The starting design is a nanobody (VHH) of 113 residues, modelled against a peptidyl-prolyl cis-trans isomerase from Actinomycetota.

Target sequence: MEAVSATSGQKPEIEFPDGPPPADLVITDLVVGDGAEAVPGGTVEVHYVGVEFDTGDEFDSSWGRGESIEFPLRGLIQGWQDGIPGMRVGGRRQLVIPPEQAYGPAGGGHRLSGKTLIFVIDLLATR

Starting nanobody: QVQLQESGGGLVQAGGSLRLSCAASGNTFGLADMGWYRQAPGKEREFVAAIFPGGSTDYADSVKGRFTISRDNAKNTVYLQMNSLKPEDTAVYYCASFGGKYWGQGTQVTVSS

Co-folded model of the target and the binder:
Amino acid sequence: MEAVSATSGQKPEIEFPDGPPPADLVITDLVVGDGAEAVPGGTVEVHYVGVEFDTGDEFDSSWGRGESIEFPLRGLIQGWQDGIPGMRVGGRRQLVIPPEQAYGPAGGGHRLSGKTLIFVIDLLATR
Amino acid sequence: QVQLQESGGGLVQAGGSLRLSCAASGNTFGLADMGWYRQAPGKEREFVAAIFPGGSTDYADSVKGRFTISRDNAKNTVYLQMNSLKPEDTAVYYCASFGGKYWGQGTQVTVSS
């Protein structure tokens, strides 16, 4: 039984840092996995939850349907492309992503434009 | 490199239903929200509906309760079920990803009175 798998079946509760959003991508391993390593340009199978930094409001999650999602990294927002490589299967990683690596600056037409986002990502598989 | 292809448009009587589909190719379908926008003659393009990969949805007030967006991640396809159609829903409907960074060519929906 792997220690990571004992905790990876539950949707995380996200703790918000005090103060203003960081200027740059912040990567924090909450659980370090022992499996295959995600590489730049690879494909990942994940559970995740995404919230807005300022409000804590959840804007999307895979946990609600209980089904993991497979993503090619090249199709994801820049913060995921920069923040997921090096993560290992069985791990849980938090990303705090500034707008320029997410949905762009304010006024861009996307409802998340100008927002700093927090994701917590469980890596279930990678290839 | 992203290609979005809409289908399912057509002519329908008021009160009727249509189902639009948008097939995505390339590597854009990932964490992108996928959505539908529409443009009626003489009007600006307006938001209709969006769906995130995890299933979270958002709708314009004018279509809430009548339109339902869904996605099939395995098929890289997003759908718009349009019920209780009104003449004011007449427009070209565009599939889009990333809130309009990538667009399809559009499909015409015409609702006759």
């Amino acid at each position: 039984m792997e220690a990571v798998s004992a905790t990876s079946g539950q949707k995380p509760e996200i703790e918000f840092p005090d103060g203003p959003p960081p200027a740059d991508l912040v990567i924090t391993d909450l659980v370090v996995g022992d499996g295959a390593e995600a590489v730049p340009g690879g494909t990942v199978e994940v559970h995740y939850v995404g919230v807005e930094f300022d409000t804590g409001d959840e804007f999307d999650s895979s946990w609600g349907r209980g089904e993991s999602i497979e993503f090619p990294l090249r199709g994801l927002i820049q913060g995921w492309q920069d923040g997921i490589p090096g993560m290992r299967v069985g791990g849980r990683r938090q990303l705090v992503i500034p707008p320029e690596q997410a949905y762009g600056p304010a006024g861009g037409g996307h409802r998340l434009s100008g927002k700093t986002l927090i994701f917590v990502i469980d890596l279930l598989a990678t290839r | 490199q992203v290609q979005l292809q809409e289908s399912g448009g057509g002519l329908v009587q008021a009160g009727g239903s249509l189902r639009l589909s948008c097939a995505a190719s390339g590597n854009t379908f990932g964490l992108a929200d996928m959505g539908w926008y529409r443009q009626a003659p003489g009007k600006e393009r307006e938001f209709v509906a969006a769906i995130f990969p995890g299933g979270s949805t958002d709708y314009a007030d004018s279509v809430k309760g009548r339109f339902t967006i869904s996605r099939d991640n395995a098929k890289n396809t997003v759908y718009l079920q349009m019920n209780s159609l009104k003449p004011e829903d007449t427009a070209v409907y565009y599939c889009a990803s990333f809130g309009g960074k990538y667009w399809g060519q559009g499909t015409q929906v015409t609702v006759s009175s």

Numbering is sequential along each chain and follows no antibody scheme. All structures and outcomes described here are computed predictions, untested by experiment.

The nanobody engages the target with all three CDR loops. From CDR1, Leu31 sits in a hydrophobic pocket formed by target Tyr48, Phe71, Leu76, Trp80 and Phe119, while Asp33 hydrogen-bonds to target His110. In CDR2, Phe52 lies against target Phe59, Asp60, Arg111 and Leu112, and Pro53 meets target Phe71. Nanobody Gly54 and Ser56 add hydrogen bonds around target Asp60, and Asp58 forms a salt bridge with target Arg111. From CDR3, Phe98 rests against target Ile77 and Tyr103.

Each trial makes one substitution in the running best nanobody, initially this design, and is compared with it.

## Trial 1: Leu31Ile

Leu31Ile, in CDR1, is predicted to be neutral, and the starting design is kept. Leucine fills the pocket and its backbone hydrogen-bonds to target Tyr103, whereas isoleucine contacts target Phe71 and Pro72 instead. That so different an arrangement fares about as well suggests that Leu31 need not occupy the pocket.

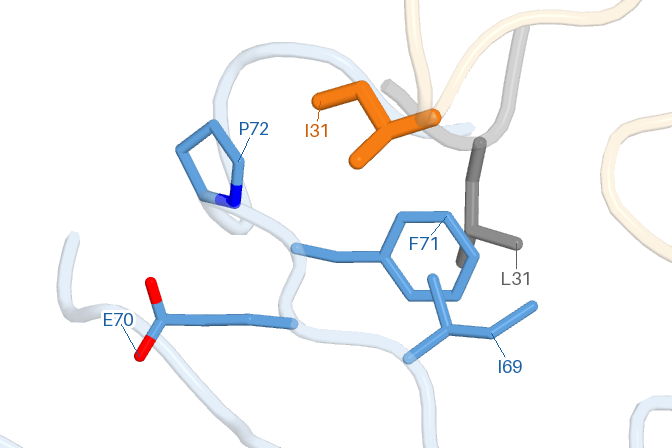
Leu31Ile near target Ile69, Glu70, Phe71 and Pro72, with the old binder laid onto the new pose, the old side chain gray, the new one orange and target residues blue. Here and below, any dashes link polar atoms that lie close in one sampled model; the description keeps to bonds found in a majority of the models.

## Trial 2: Asp33Val

The CDR1 substitution Asp33Val underperforms in silico and is discarded. Aspartate lies against target His110 and hydrogen-bonds to it, which valine's hydrocarbon side chain cannot do. That loss may matter, although the variant has no reliable placement from which to read new contacts.

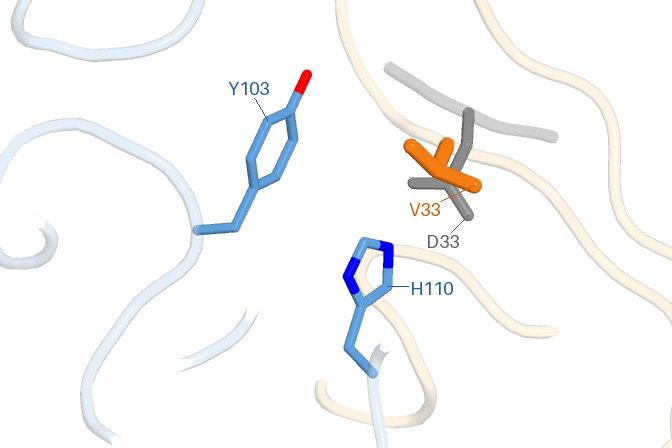
Asp33Val with target Tyr103 and His110.

## Trial 3: Phe52Ile

Phe52Ile, in CDR2, is predicted to diminish binding, so phenylalanine stays. Its ring spans target Phe59, Asp60, Arg111 and Leu112. Isoleucine is also hydrophobic but lacks that broad, flat face, a possible reason why the variant cannot be positioned with confidence.

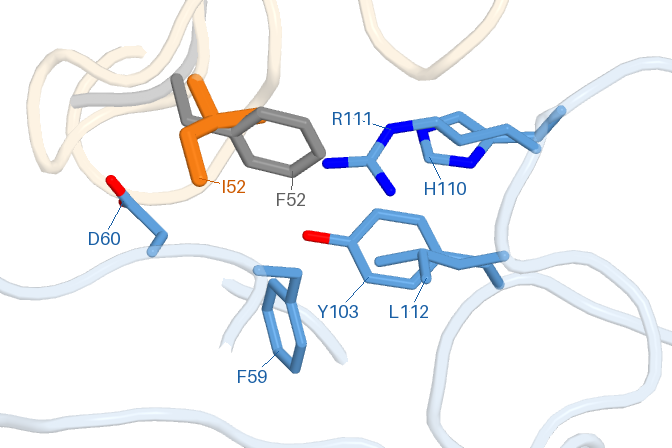
Phe52Ile, laid onto the earlier design's pose, with target Phe59, Asp60, Tyr103, His110, Arg111 and Leu112.

## Trial 4: Phe52Leu

Phe52Leu is predicted to be harmful and is not kept. Once more the modelled complex is uncertain. Leucine branches farther from the backbone than isoleucine, so their shared result points toward the missing ring more than toward the position of the branch.

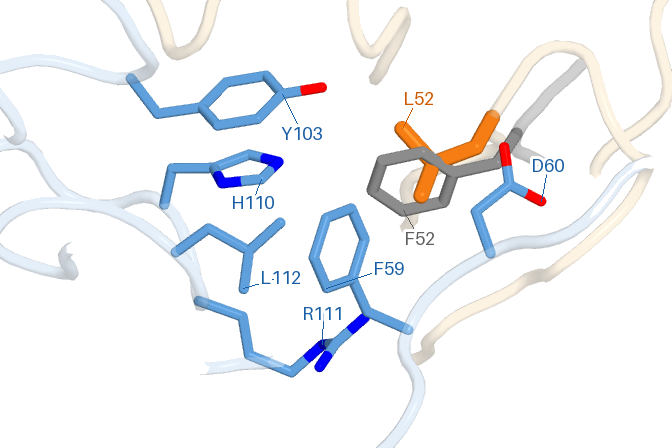
Phe52Leu with target Phe59, Asp60, Tyr103, His110, Arg111 and Leu112.

## Trial 5: Phe98Leu

In CDR3, Phe98Leu outperforms the starting design in silico and becomes the running best. Phenylalanine presses against target Ile77 and Tyr103, while leucine only grazes them. Lighter contact does not itself explain a gain, but the smaller side chain may let the surrounding interface settle more comfortably.

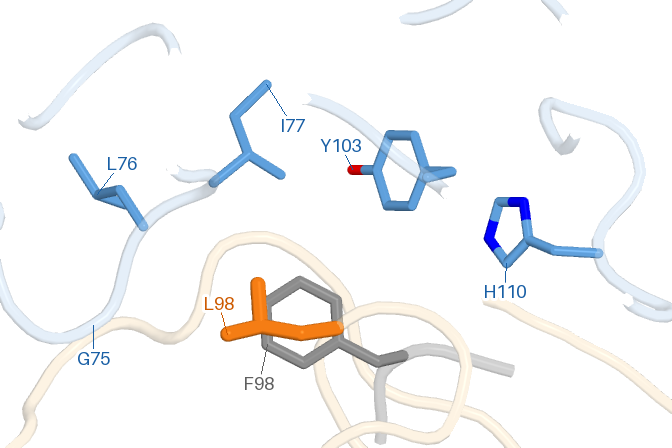
Phe98Leu with target Gly75, Leu76, Ile77, Tyr103 and His110.

## Trial 6: Pro53Leu

Pro53Leu, in CDR2, is predicted to boost binding greatly and is carried forward alongside Leu98. Proline touches only target Phe71. Leucine reaches Tyr48, Ile69, Phe71, Leu76 and Trp80, largely the pocket that Leu31 occupies in the starting design. Its backbone, which now has the amide hydrogen that proline lacks, also bonds to target Asp60.

Elsewhere, nanobody Phe29 gains contact with target Arg74 and Gly75, and Ala32 with target Phe71, while Phe52 loses target Phe59. Burying leucine among aromatic and aliphatic side chains probably supplies much of the benefit.

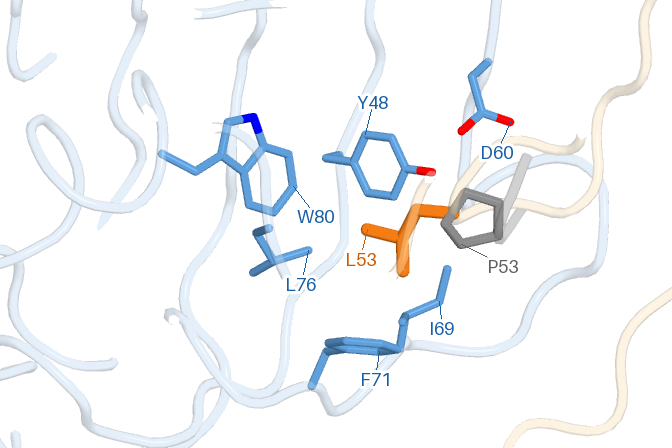
Pro53Leu with target Tyr48, Asp60, Ile69, Phe71, Leu76 and Trp80.

## Trial 7: Ser56Asp

The CDR2 substitution Ser56Asp is predicted to be strongly deleterious and is dropped. Serine hydrogen-bonds to target Asp60 and to the backbone of target Phe59. Aspartate loses those bonds and brings a negative charge close to target Glu58 and Asp60. Repulsion is a likely cause, and a new contact between nanobody Phe52 and target His110 does not compensate.

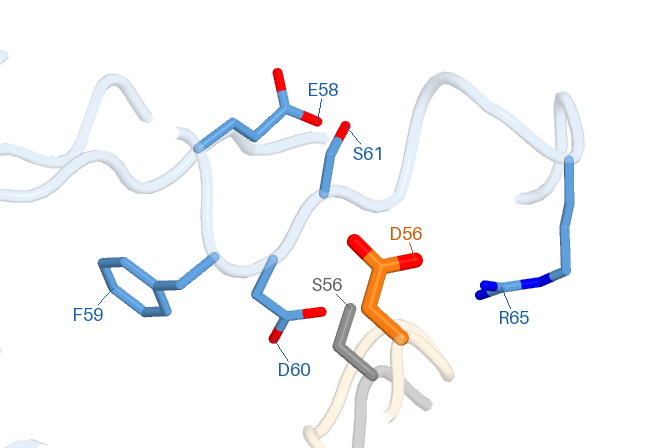
Ser56Asp with target Glu58, Phe59, Asp60, Ser61 and Arg65.

## Trial 8: Gly54Ser

Gly54Ser, also in CDR2, is predicted to be beneficial and joins Leu53 and Leu98 in the running best. Glycine bonds through its backbone to target Tyr48, Asp60 and Arg65. Serine keeps the backbone bonds to Tyr48 and Arg65 and engages Asp60 through its hydroxyl, a good partner for a carboxylate.

Nanobody Phe52 regains target Phe59, while Leu53 loses its backbone bond to target Asp60 and Ser56 loosens its hold on target Phe59 and Asp60. The gain may therefore reflect this whole rearrangement as well as the new hydroxyl.

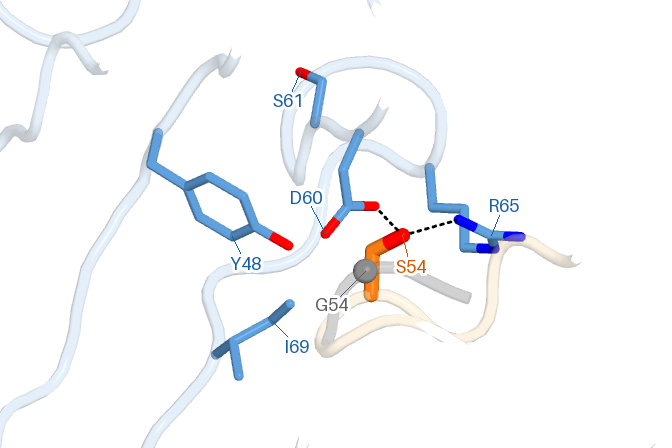
Gly54Ser with target Tyr48, Asp60, Ser61, Arg65 and Ile69.

## Trial 9: Asp33Gly

Asp33Gly underperforms badly in silico, and aspartate is retained. In the running best, Asp33 lies against target Tyr103 and hydrogen-bonds to it, despite being near the like charge of target Asp60. Glycine removes that repulsion but hardly reaches Tyr103.

Nanobody Phe52 also shifts from target Phe59 and Asp60 toward Arg111, and nanobody Asp58 trades its salt bridge for a bond to the Arg111 backbone. Taken with the valine result, this suggests that the polar contact at position 33 is worth its electrostatic cost.

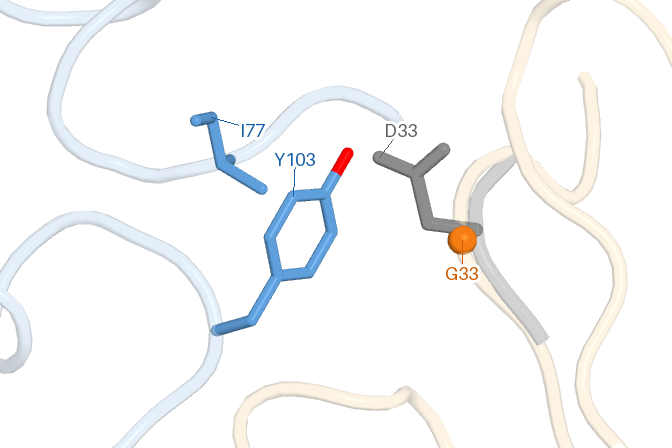
Asp33Gly with target Ile77 and Tyr103.

## Trial 10: Phe52Ile

Made in the current running best, Phe52Ile is predicted to be very harmful and is rejected. The ring now lies among target Phe59, Asp60, Tyr103, His110 and Leu112, and isoleucine keeps only Asp60. Nanobody Asp33 is no longer close to target Asp60, but that relief appears minor beside the lost aromatic and hydrophobic packing.

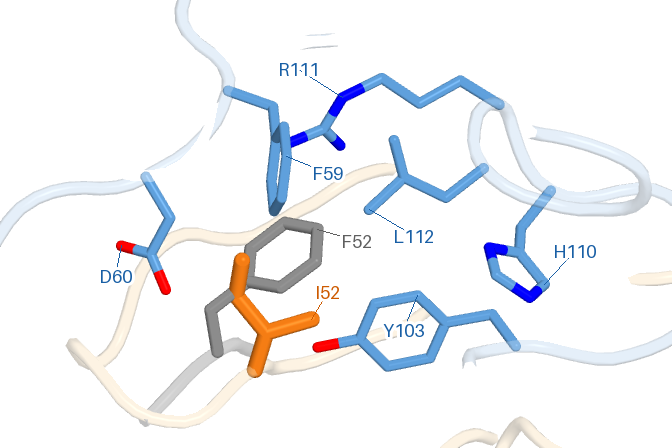
Phe52Ile with target Phe59, Asp60, Tyr103, His110, Arg111 and Leu112.

## Trial 11: Phe52Lys

Phe52Lys is predicted to diminish binding sharply, leaving the running best unchanged. Lysine could in principle pair with target Asp60, but no dependable arrangement of the complex emerges. Like isoleucine and leucine, it presumably cannot replace the ring's broad contact surface.

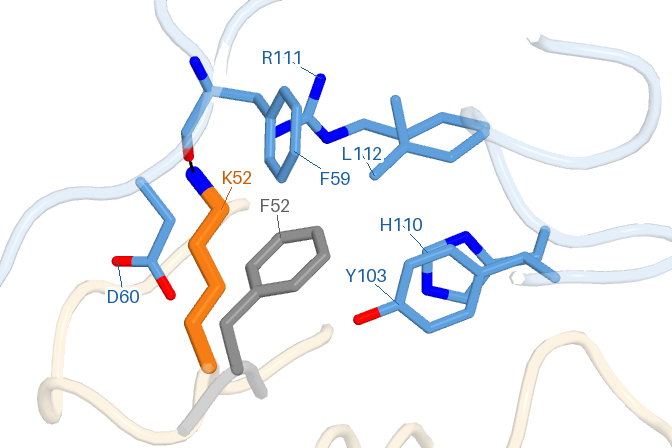
Phe52Lys with target Phe59, Asp60, Tyr103, His110, Arg111 and Leu112.

## Trial 12: Gly99Ala

In CDR3, Gly99Ala is predicted to be highly deleterious and is set aside. Glycine skims target Ala102, Tyr103 and Gly104, and alanine still brushes Ala102 and Tyr103. So small a change in contacts does not explain so large a penalty.

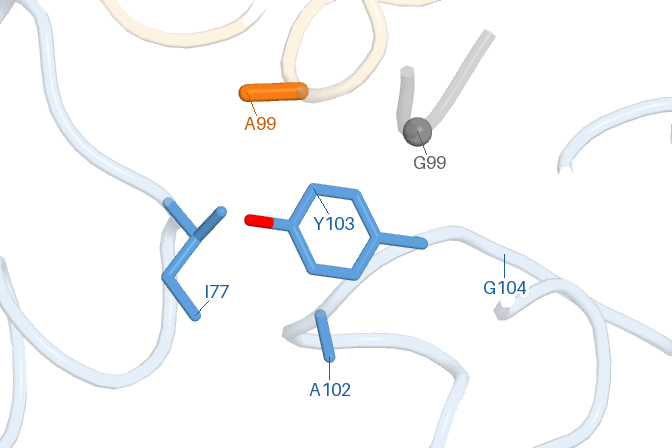
Gly99Ala with target Ile77, Ala102, Tyr103 and Gly104.

## Trial 13: Leu98Val

Leu98Val underperforms by a wide margin in silico, so leucine remains. Leu98 by now sits firmly against target Tyr103, and valine does too, although nanobody Phe29 loses contact with target Pro72. Valine is shorter and branches next to the backbone, which may alter how the nanobody seats.

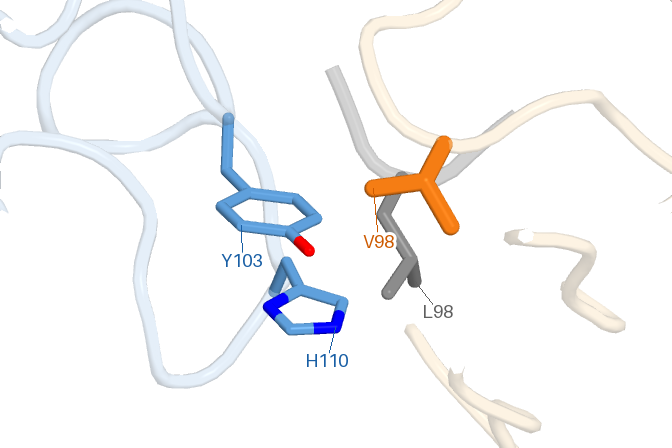
Leu98Val with target Tyr103 and His110.

## Trial 14: Ser56Asn

Ser56Asn is predicted to be harmless but brings no gain, and serine is kept. Both residues make only glancing contact with target Phe59 and Asp60. Tolerance of asparagine, an uncharged near-twin of aspartate, supports charge as the problem with Ser56Asp. The comparison is imperfect, since that trial preceded Gly54Ser, when Ser56 was more engaged.

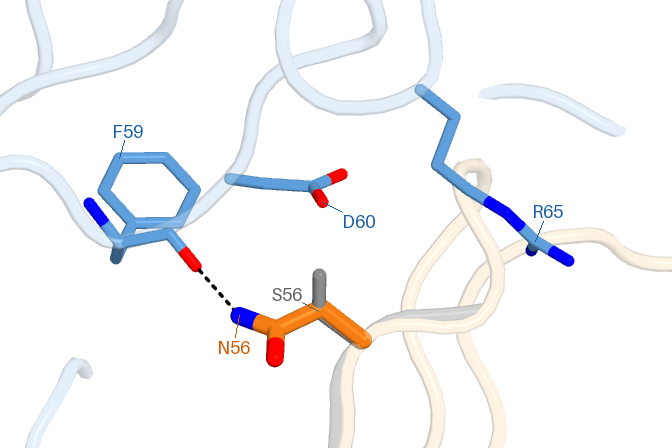
Ser56Asn with target Phe59, Asp60 and Arg65.

## Trial 15: Gly99Asp

Gly99Asp is predicted to be neutral and is not adopted. Aspartate, like glycine, lies at the fringe of target Ala102, Tyr103 and Gly104. Nanobody Lys101 gains a hydrogen bond to target Gln78 while framework Phe47 loses target Gly109, changes that may offset each other. Because aspartate is tolerated, neither crowding nor a strict need for glycine readily explains the alanine result.

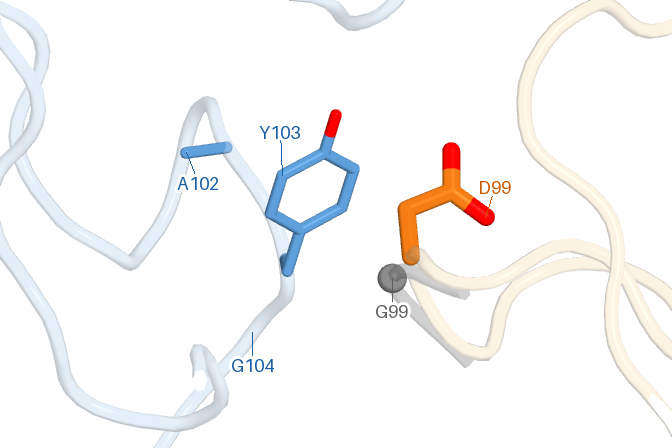
Gly99Asp with target Ala102, Tyr103 and Gly104.

## Trial 16: Ala32Met

The CDR1 substitution Ala32Met is predicted to be severely harmful and is discarded. Alanine fits against target Phe71 and forms a backbone-to-backbone hydrogen bond with target Gly75. Methionine touches Gly75 but loses both that bond and Phe71, and nanobody Leu53 loses target Trp80. The longer side chain probably props the surfaces apart, disturbing the neighbouring pocket.

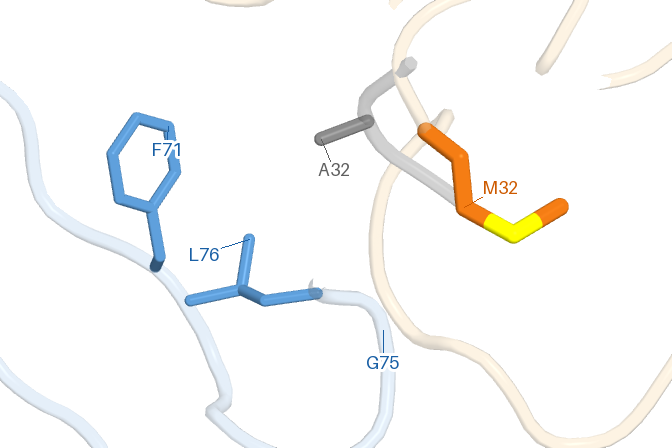
Ala32Met with target Phe71, Gly75 and Leu76.

## Trial 17: Asp58Gln

Asp58Gln, in CDR2, is predicted to diminish binding substantially, and aspartate stays. Aspartate rests against target Arg111 in a salt bridge, whereas uncharged glutamine offers only a hydrogen bond. The pairing of opposite charges appears to be what matters.

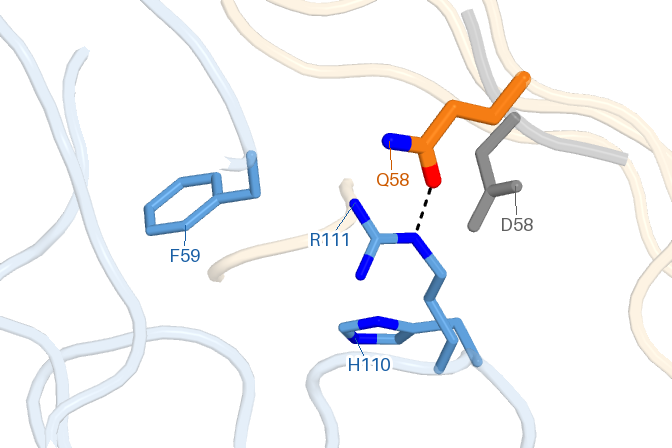
Asp58Gln with target Phe59, His110 and Arg111.

## Trial 18: Leu31Asn

Leu31Asn underperforms in silico and is not carried forward. With Leu53 in the pocket, Leu31 has only faint contact with target Phe71 and Gly75, as does asparagine. These contacts leave the result unexplained, though the earlier tolerance of isoleucine would fit a preference for a hydrophobic residue.

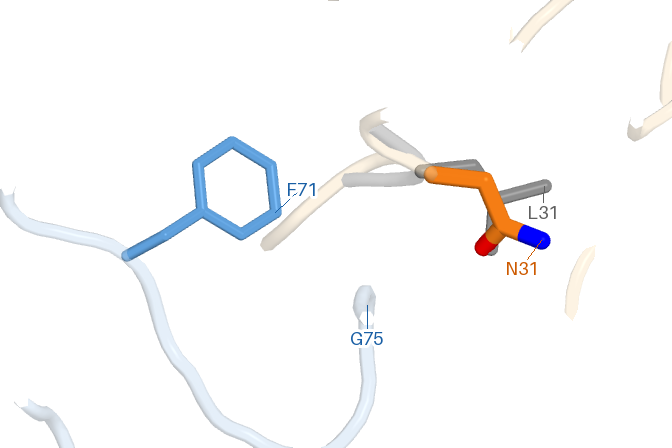
Leu31Asn with target Phe71 and Gly75.

## Trial 19: Leu98Ile

Leu98Ile is predicted to be deleterious, and leucine is retained. Isoleucine keeps the contact with target Tyr103 and adds His110, so an extra contact does not guarantee improvement. Isoleucine and valine both branch next to the backbone, a shape that may suit this position poorly.

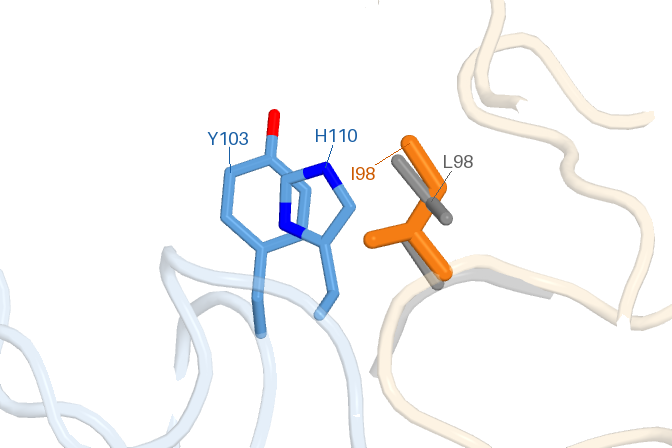
Leu98Ile with target Tyr103 and His110.

## What the target favors

The best design overall carries Pro53Leu, Gly54Ser and Phe98Leu. It far outperforms the starting design in silico, and its interface is modelled with confidence.

Final nanobody: QVQLQESGGGLVQAGGSLRLSCAASGNTFGLADMGWYRQAPGKEREFVAAIFLSGSTDYADSVKGRFTISRDNAKNTVYLQMNSLKPEDTAVYYCASLGGKYWGQGTQVTVSS

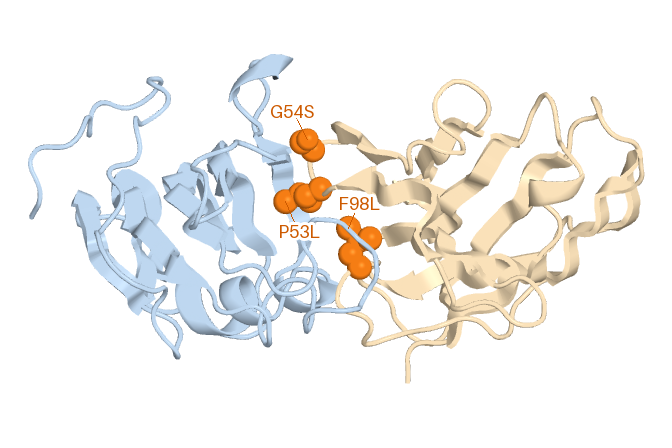
The whole final complex, with the target pale blue, the binder pale orange and the side chains that differ from the start as orange spheres.

The predictions favor a hydrophobic core built on CDR2. Leucine at nanobody position 53 fills the pocket of target Tyr48, Ile69, Phe71, Leu76 and Trp80, while phenylalanine at 52 spreads across target Phe59, Tyr103, His110 and Leu112. Position 32 suits a small residue that lets the backbone reach target Gly75, and position 98 suits leucine against target Tyr103. Nanobody Phe29 and Phe47 add further packing but were not varied.

Around this core, the predictions favor specific polar partners: serine at 54 for target Asp60, aspartate at 33 for target Tyr103, and aspartate at 58 for the charge of target Arg111.

They argue against losing the ring at 52, adding bulk at 32, removing the carboxylate at 33 or 58, and placing negative charge at 56 beside target Glu58 and Asp60. Phenylalanine, valine and isoleucine at 98 are also disfavored. Even lightly engaged positions call for care, since asparagine at 31 and alanine at 99 are predicted to be harmful with almost no change in contacts.